Side-chain changes in a nanobody against a MAGI-1 PDZ domain

Our target was a PDZ domain of rat membrane-associated guanylate kinase, WW and PDZ domain-containing protein 1 (MAGI-1).

Target sequence: DIFLWRKETGFGFRILGGNEPGEPIYIGHIVPLGAADTDGRLRSGDELICVDGTPVIGKSHQLVVQLMQQAAKQGHVNLTVRR

Starting nanobody, numbered sequentially like the target: QLQLVESGGGLVQAGGSLRLSCTASGFASTMGWFRQGPGKEREFVASISWSGGPTDYADSVKGRFTISRDNAKNTLYLQMNSLKSEDTAVYYCAAVTIRRKVSYFTYDVEVYWGKGTRVTVSS

Folding the sequences together gives this model.
Amino acid sequence: DIFLWRKETGFGFRILGGNEPGEPIYIGHIVPLGAADTDGRLRSGDELICVDGTPVIGKSHQLVVQLMQQAAKQGHVNLTVRR
Amino acid sequence: QLQLVESGGGLVQAGGSLRLSCTASGFASTMGWFRQGPGKEREFVASISWSGGPTDYADSVKGRFTISRDNAKNTLYLQMNSLKSEDTAVYYCAAVTIRRKVSYFTYDVEVYWGKGTRVTVSS
């Protein structure tokens, strides 16, 4: 698990994928000096598999965006990725 | 285009202290320090929000380094105490400006880097 507090630039990464059936959801660009960058554990290309206890394997991009928006409201997020 | 000018690097004995400075040519949101040691990848050192409140530190420097900023002078500082040989590196000032909000959880930014200032810690 990777725990991030929300900062001035949010959680500091983009989400890609999940637009076709079976397409993985993965970490895109990591914002320099953002939450993900200063934590240092996330890498661009990591597959996102869980958000705040909700599995996202096989799920849509839109669901993951909704989960991340909820996390932004709460001010923190727990992520599970696989490489 | 935001310009960043670093100063304060040099040669110091282990256990000693140095203070790095970085002057920005204008407003920046988050600012921070990265470093690159011999034969290593660049690594995060510390960051500070534009409000001066929230700070982050790499575990390897926590308790020894203090980041601060003076927004009236557009200047970022890094006070480095209890220096160790593994702190030897080129230290880079970095700053971001927010271009737009992409979503509630991420932003599009511009990133600016200084040229770096060398810190050598001798045993």
């Amino acid at each position: 698990d990777i725990f991030l507090w929300r900062k001035e630039t949010g959680f500091g990464f983009r989400i890609l994928g999940g637009n076709e059936p079976g397409e993985p959801i993965y970490i895109g660009h990591i914002v320099p000096l953002g939450a993900a960058d200063t934590d240092g554990r996330l890498r661009s290309g990591d597959e996102l598999i869980c958000v705040d206890g909700t599995p996202v394997i096989g799920k849509s991009h839109q669901l993951v965006v909704q989960l991340m928006q909820q996390a932004a409201k709460q001010g923190h997020v727990n992520l599970t990725v696989r490489r | 285009q935001l310009q960043l000018v670093e100063s304060g690097g040099g040669l110091v004995q282990a256990g000693g202290s140095l203070r790095l400075s970085c002057t920005a040519s204008g407003f920046a949101s988050t600012m921070g320090w990265f470093r690159q040691g011999p034969g290593k990848e660049r690594e995060f050192v510390a960051s500070i929000s534009w409000s001066g409140g929230p700070t982050d530190y790499a575990d390897s420097v926590k308790g020894r380094f203090t980041i601060s900023r003076d927004n009236a002078k557009n200047t970022l500082y890094l006070q480095m105490n209890s220096l160790k040989s593994e702190d030897t590196a080129v230290y880079y000032c970095a700053a971001v400006t927010i271009r737009r909000k992409v979503s509630y959880f991420t932003y599009d930014v511009e990133v600016y880097w200084g040229k770096g200032t060398r810190v050598t810690v001798s045993s």

Nobody measured binding here; every structure and outcome was a computed prediction.

1. With tryptophan in place of Thr106, in its CDR3 loop, the binder was predicted to bind about as tightly as the starting design. Threonine had hydrogen-bonded to the backbone of target Phe13, on a strand. Tryptophan gave up that bond and lay against Phe13 and Arg14, perhaps an even trade. The starting design remained the running best.

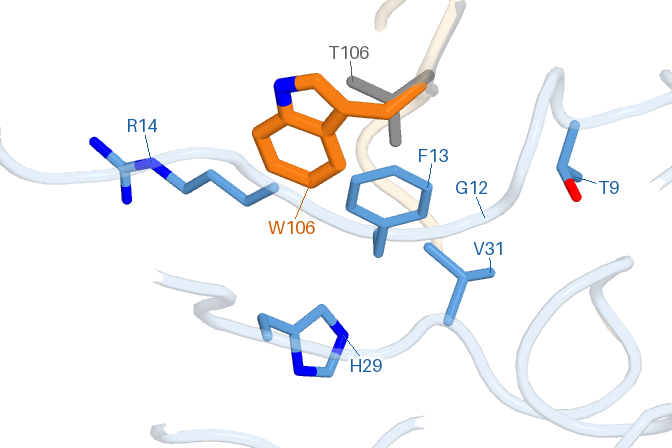
Tryptophan (orange) in place of binder Thr106 (gray), with target residues including Phe13, Arg14, His29 and Val31 in blue. Throughout, dashed lines are the polar contacts of just the one model drawn; only those that persist from model to model count as bonds in the text.

2. With glutamate in place of Thr30, in the binder's CDR1, modeled binding appeared unaffected. Hydrogen bonds to the target's loop residue Glu8 vanished, both here and from binder Ser29 and Trp50. New salt bridges may have compensated: the glutamate paired with target Lys7, and binder Asp108 with target Arg14. Threonine stayed.

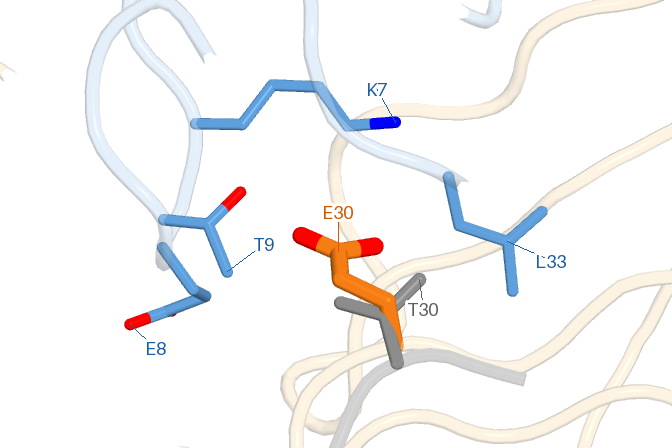
Glutamate in place of binder Thr30, with target Lys7, Glu8 and Leu33.

3. Modeling suggested that, with tyrosine in place of Phe105 in CDR3, the binder gained affinity. The residue kept its backbone bond to target Phe11 and its seat among the hydrophobic Phe11, Ile15, Val65 and Met68. It added a hydrogen bond to the backbone of target Ile15, so the hydroxyl probably found a polar partner in an otherwise greasy pocket. This became the running best.

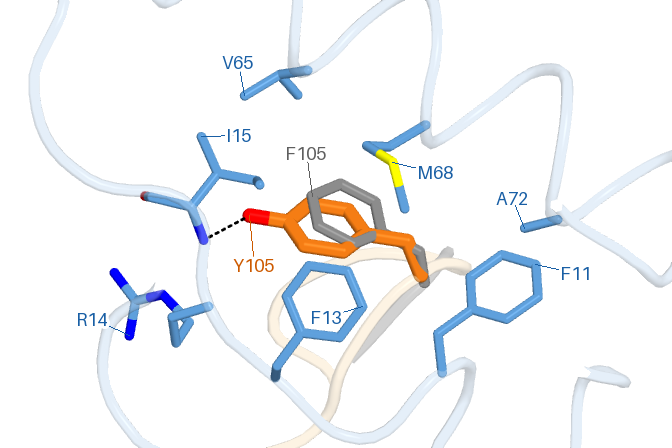
Tyrosine in place of binder Phe105, with target Phe11, Ile15, Val65 and Met68.

4. Putting aspartate in place of Ser47 in the running best greatly loosened its predicted grip. The serine, just before CDR2, had only grazed target Leu33 and Thr38. A charge beside that leucine may have been costly, but the model gave no reliable placement to check this against. The mutation was dropped.

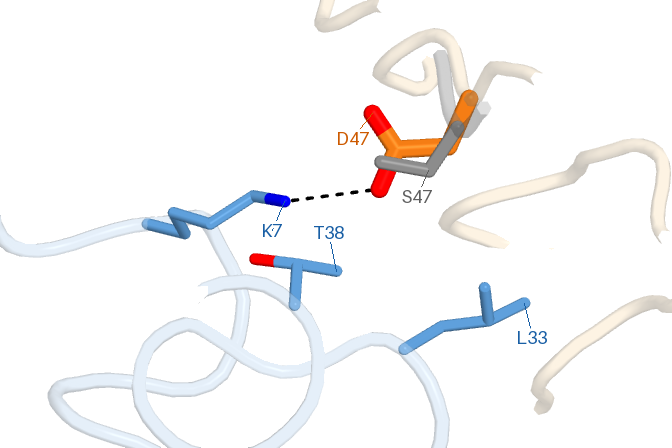
Aspartate in place of binder Ser47, with target Lys7, Leu33 and Thr38.

5. When the binder took threonine in place of Ser49, tyrosine in place of Thr106 and methionine in place of Val111, predicted binding went up. Position 49, in CDR2, still rested against target Glu8. The tyrosine lost threonine's hydrogen bond but reached beyond target Phe13 and Arg14 to His29 and Val31. The methionine touched target Leu33 as well as Pro32. This design alone could not apportion the credit, and all three mutations were carried forward.

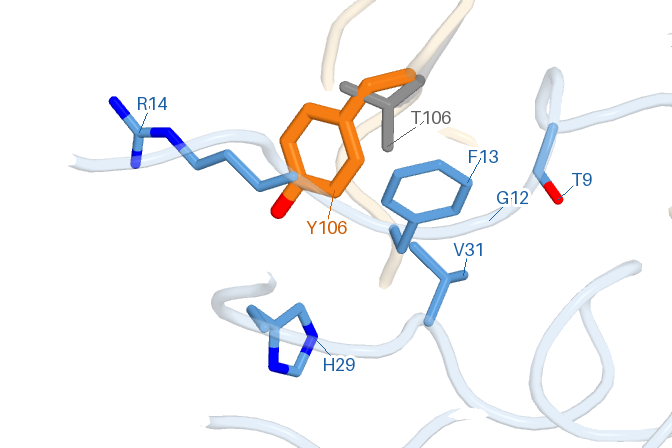
Tyrosine in place of binder Thr106, with target Phe13, Arg14, His29 and Val31.

6. For serine in place of binder Tyr106, the computed verdict was strongly destabilizing for binding. Serine recovered the hydrogen bond to the backbone of target Phe13 but surrendered the ring's packing across Phe13, Arg14, His29 and Val31. Covering that surface seemed to be worth much more than the bond, and tyrosine stayed.

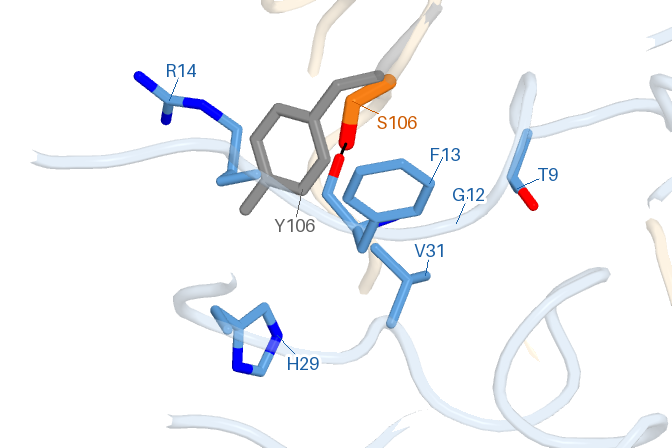
Serine in place of binder Tyr106, with target Phe13, Arg14, His29 and Val31.

7. Following three mutations, isoleucine in place of Thr49, alanine in place of Tyr106 and histidine in place of Tyr107, the binder was expected to bind far less tightly. The old residues had met the target at Glu8, the surface around Phe13, and Thr9 and Gly10, respectively. The new complex was too uncertain to interpret, so no single mutation could be blamed. None was kept.

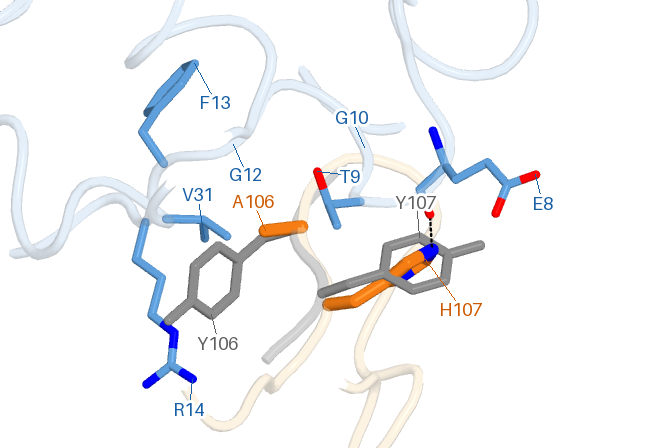
Histidine and alanine in place of binder Tyr107 and Tyr106, respectively, with target Thr9, Gly10, Phe13 and Arg14.

8. With aspartate in place of binder Tyr104, modeled binding appeared enhanced. The tyrosine had merely brushed target Arg6, Gly10, Ala72 and Lys73, whereas aspartate formed a salt bridge with Arg6. A small acid apparently suited this basic patch better than a loosely placed ring. This became the running best.

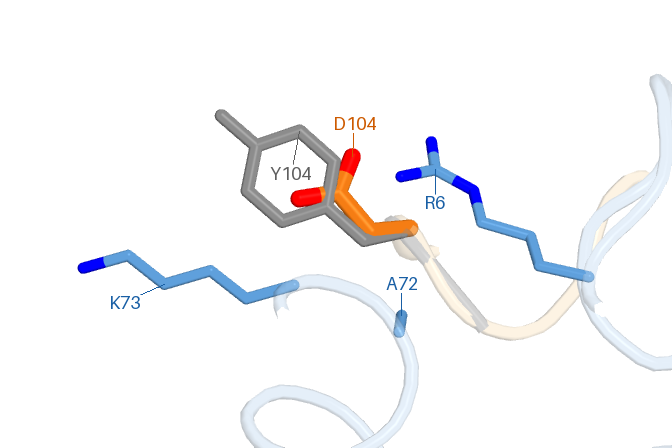
Aspartate in place of binder Tyr104, with target Arg6, Ala72 and Lys73.

9. Modeling suggested that, with arginine in place of Thr49, the binder lost affinity. Arginine still touched target Glu8 but brought its positive charge close to target Lys7, and binder Ser29 and Thr30 lost hydrogen bonds to Glu8. Repulsion and crowding were both plausible causes. Threonine was retained.

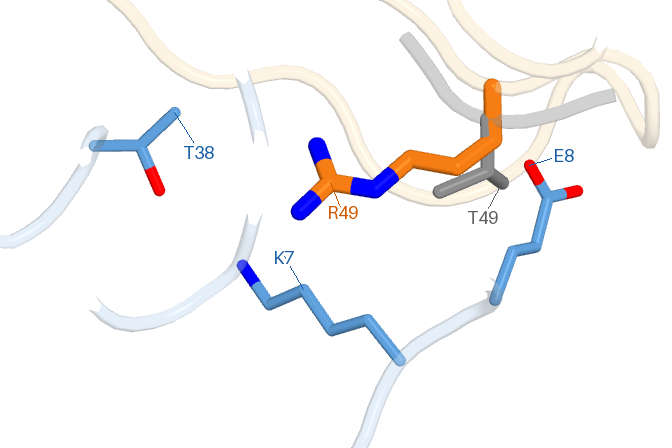
Arginine in place of binder Thr49, with target Lys7, Glu8 and Thr38.

10. Grafting isoleucine onto the running best in place of Thr30 loosened its predicted grip. Isoleucine preserved the contact with target Leu33, but the hydrogen bonds from binder positions 29 and 30 to target Glu8 disappeared. Unlike the earlier glutamate, it offered no salt bridge that might offset the loss, and it was set aside.

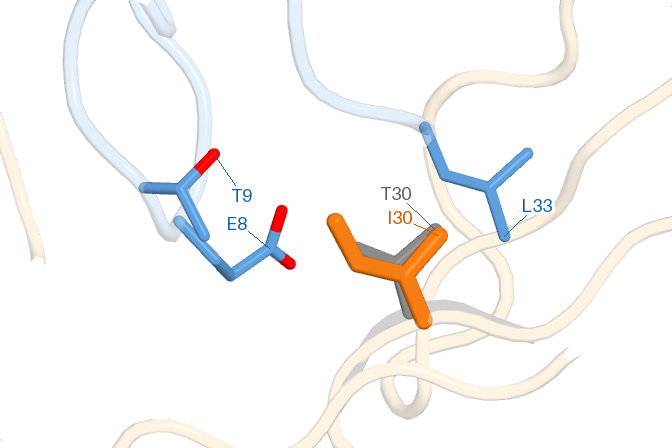
Isoleucine in place of binder Thr30, with target Glu8, Thr9 and Leu33.

11. When serine stood in place of Pro54 in the binder's CDR2, computed binding went up. Proline had made no lasting contact with the target, while serine hydrogen-bonded to target Lys7. That bond, perhaps helped by a freer backbone, could explain the gain. This became the running best.

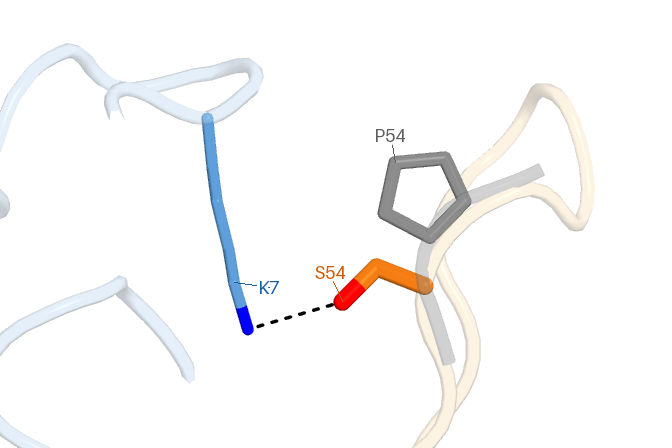
Serine in place of binder Pro54, with target Lys7.

12. For serine in place of binder Thr49, the predicted effect on binding was destabilizing. Both residues rested against target Glu8, so the contacts did not explain the difference. The reversal did suggest that threonine had contributed in design 5, and it stayed.

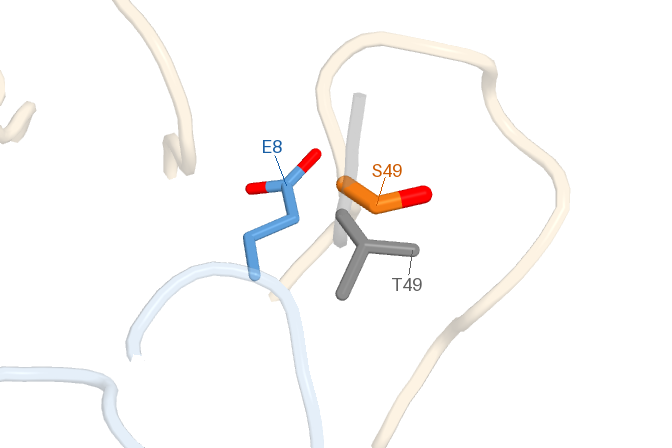
Serine in place of binder Thr49, with target Glu8.

13. With asparagine in place of Ser29, the binder was expected to bind less tightly. Serine had hydrogen-bonded to target Glu8, which asparagine hardly touched, and binder Thr30 and Trp50 lost their bonds to Glu8 too. The larger amide seemed to upset a closely fitted network, and it was not kept.

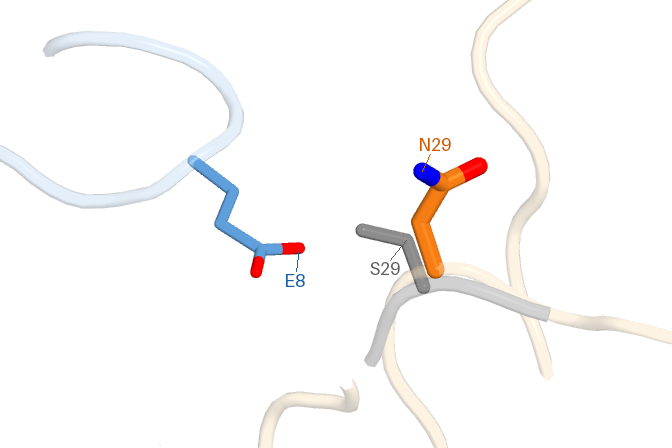
Asparagine in place of binder Ser29, with target Glu8.

14. With valine in place of binder Met111, modeled binding appeared diminished. The shorter side chain reached target Pro32 but no longer Leu33, and hydrogen bonds to target Glu8 were lost elsewhere. Methionine's reach over this hydrophobic loop had probably also helped in design 5. The running best was unchanged.

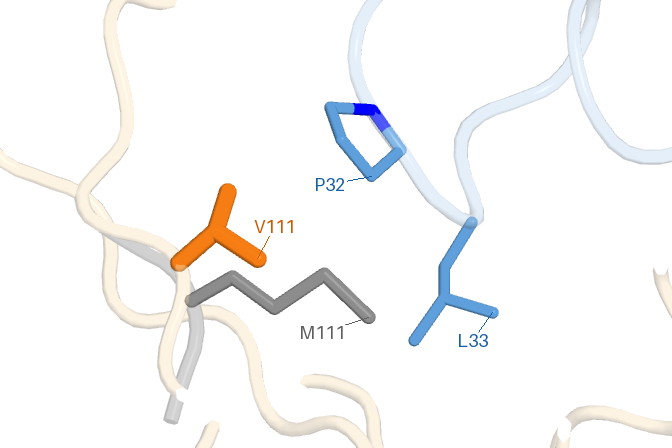
Valine in place of binder Met111, with target Pro32 and Leu33.

15. Modeling suggested that, with arginine in place of Tyr107, the binder lost a great deal of affinity. The ring had lain against target Thr9 and Gly10. Arginine lost the Gly10 contact yet gained hydrogen bonds to the target backbone at Glu8 and Thr9, so the contacts did not readily explain so large a drop. A flat ring may simply have fitted this loop better. Tyrosine stayed.

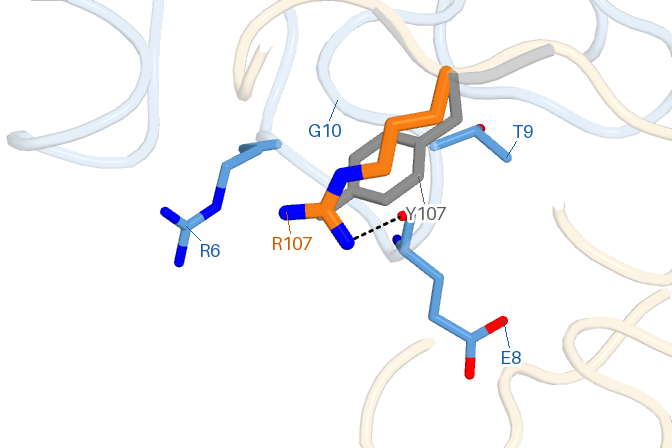
Arginine in place of binder Tyr107, with target Arg6, Glu8, Thr9 and Gly10.

16. Putting methionine in place of Tyr105 in the running best sharply loosened its predicted grip. Methionine still met target Phe11 and Met68 and added a backbone bond to Gly12, but it lost the packing against Arg14 and Ile15 and the hydrogen bond to Ile15. A flexible hydrophobic chain was apparently not enough for this pocket, and the mutation was dropped.

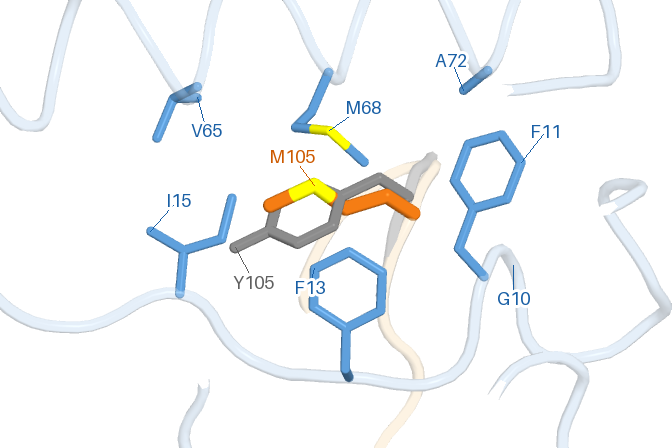
Methionine in place of binder Tyr105, with target Phe11, Ile15, Val65 and Met68.

17. When the binder carried aspartate in place of Thr30, computed binding went far down. Threonine's hydrogen bonds to target Glu8 and its contact with Leu33 gave way to a negative charge beside Glu8. The longer glutamate of design 2 had reached target Lys7 and kept Leu33, which may be why that acid was tolerated. Threonine remained.

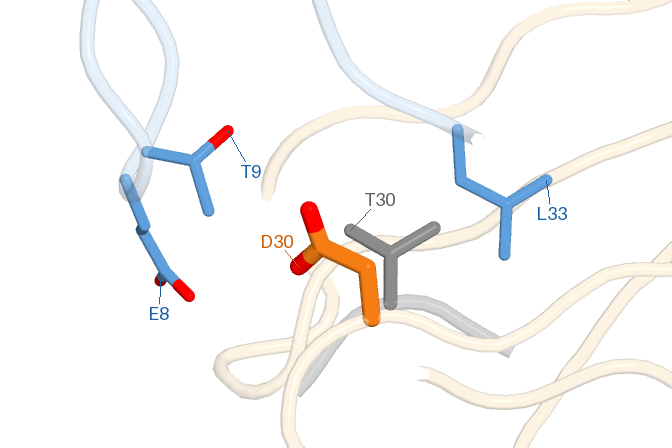
Aspartate in place of binder Thr30, with target Glu8, Thr9 and Leu33.

18. For lysine in place of binder Ser29, the computed verdict was strongly destabilizing for binding. You might have expected a salt bridge with target Glu8, but lysine only leaned against it, and serine's hydrogen bond was lost. As with asparagine, a small hydroxyl seemed the better fit. Serine stayed.

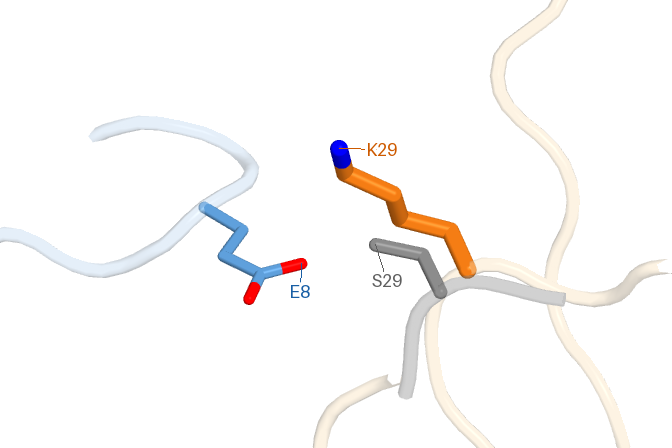
Lysine in place of binder Ser29, with target Glu8.

The overall best, then, was design 11, which was predicted to bind far better than the starting nanobody. It differed from the start by carrying Thr49, Ser54, Asp104, Tyr105, Tyr106 and Met111.

Final sequence: QLQLVESGGGLVQAGGSLRLSCTASGFASTMGWFRQGPGKEREFVASITWSGGSTDYADSVKGRFTISRDNAKNTLYLQMNSLKSEDTAVYYCAAVTIRRKVSDYYYDVEMYWGKGTRVTVSS

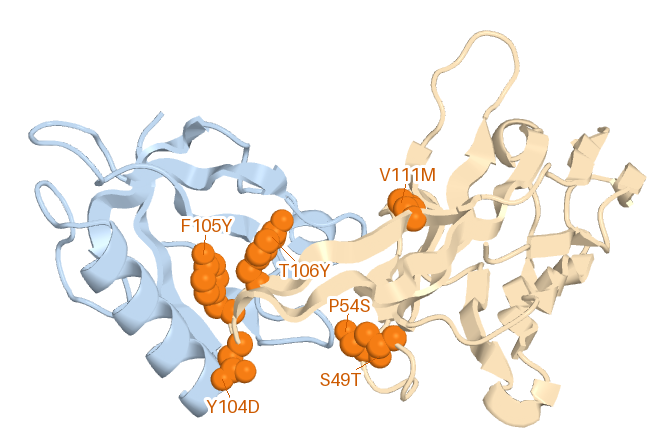
The whole final complex, with the target pale blue, the binder pale orange and the side chains that differ from the start as orange spheres.

So what did this target want from a binder? In CDR3, the predictions favored a run of tyrosines. Binder Tyr105 sat in the hydrophobic pocket and bonded to the backbone of target Ile15. Binder Tyr106 covered target Phe13, Arg14, His29 and Val31, and binder Tyr107 lay along target Thr9 and Gly10. A long hydrophobic side chain at binder position 111 suited target Pro32 and Leu33. An acid was favored at binder position 104, although its salt bridge to target Arg6 was not evident in the final model.

Around target Lys7 and Glu8, the predictions favored small hydroxyl-bearing residues on the binder: serine at 29 and 54, and threonine at 30 and 49. They disfavored larger side chains at 29, isoleucine or aspartate at 30, aspartate at 47, arginine or serine at 49, and the loss of an aromatic ring at 105, 106 or 107.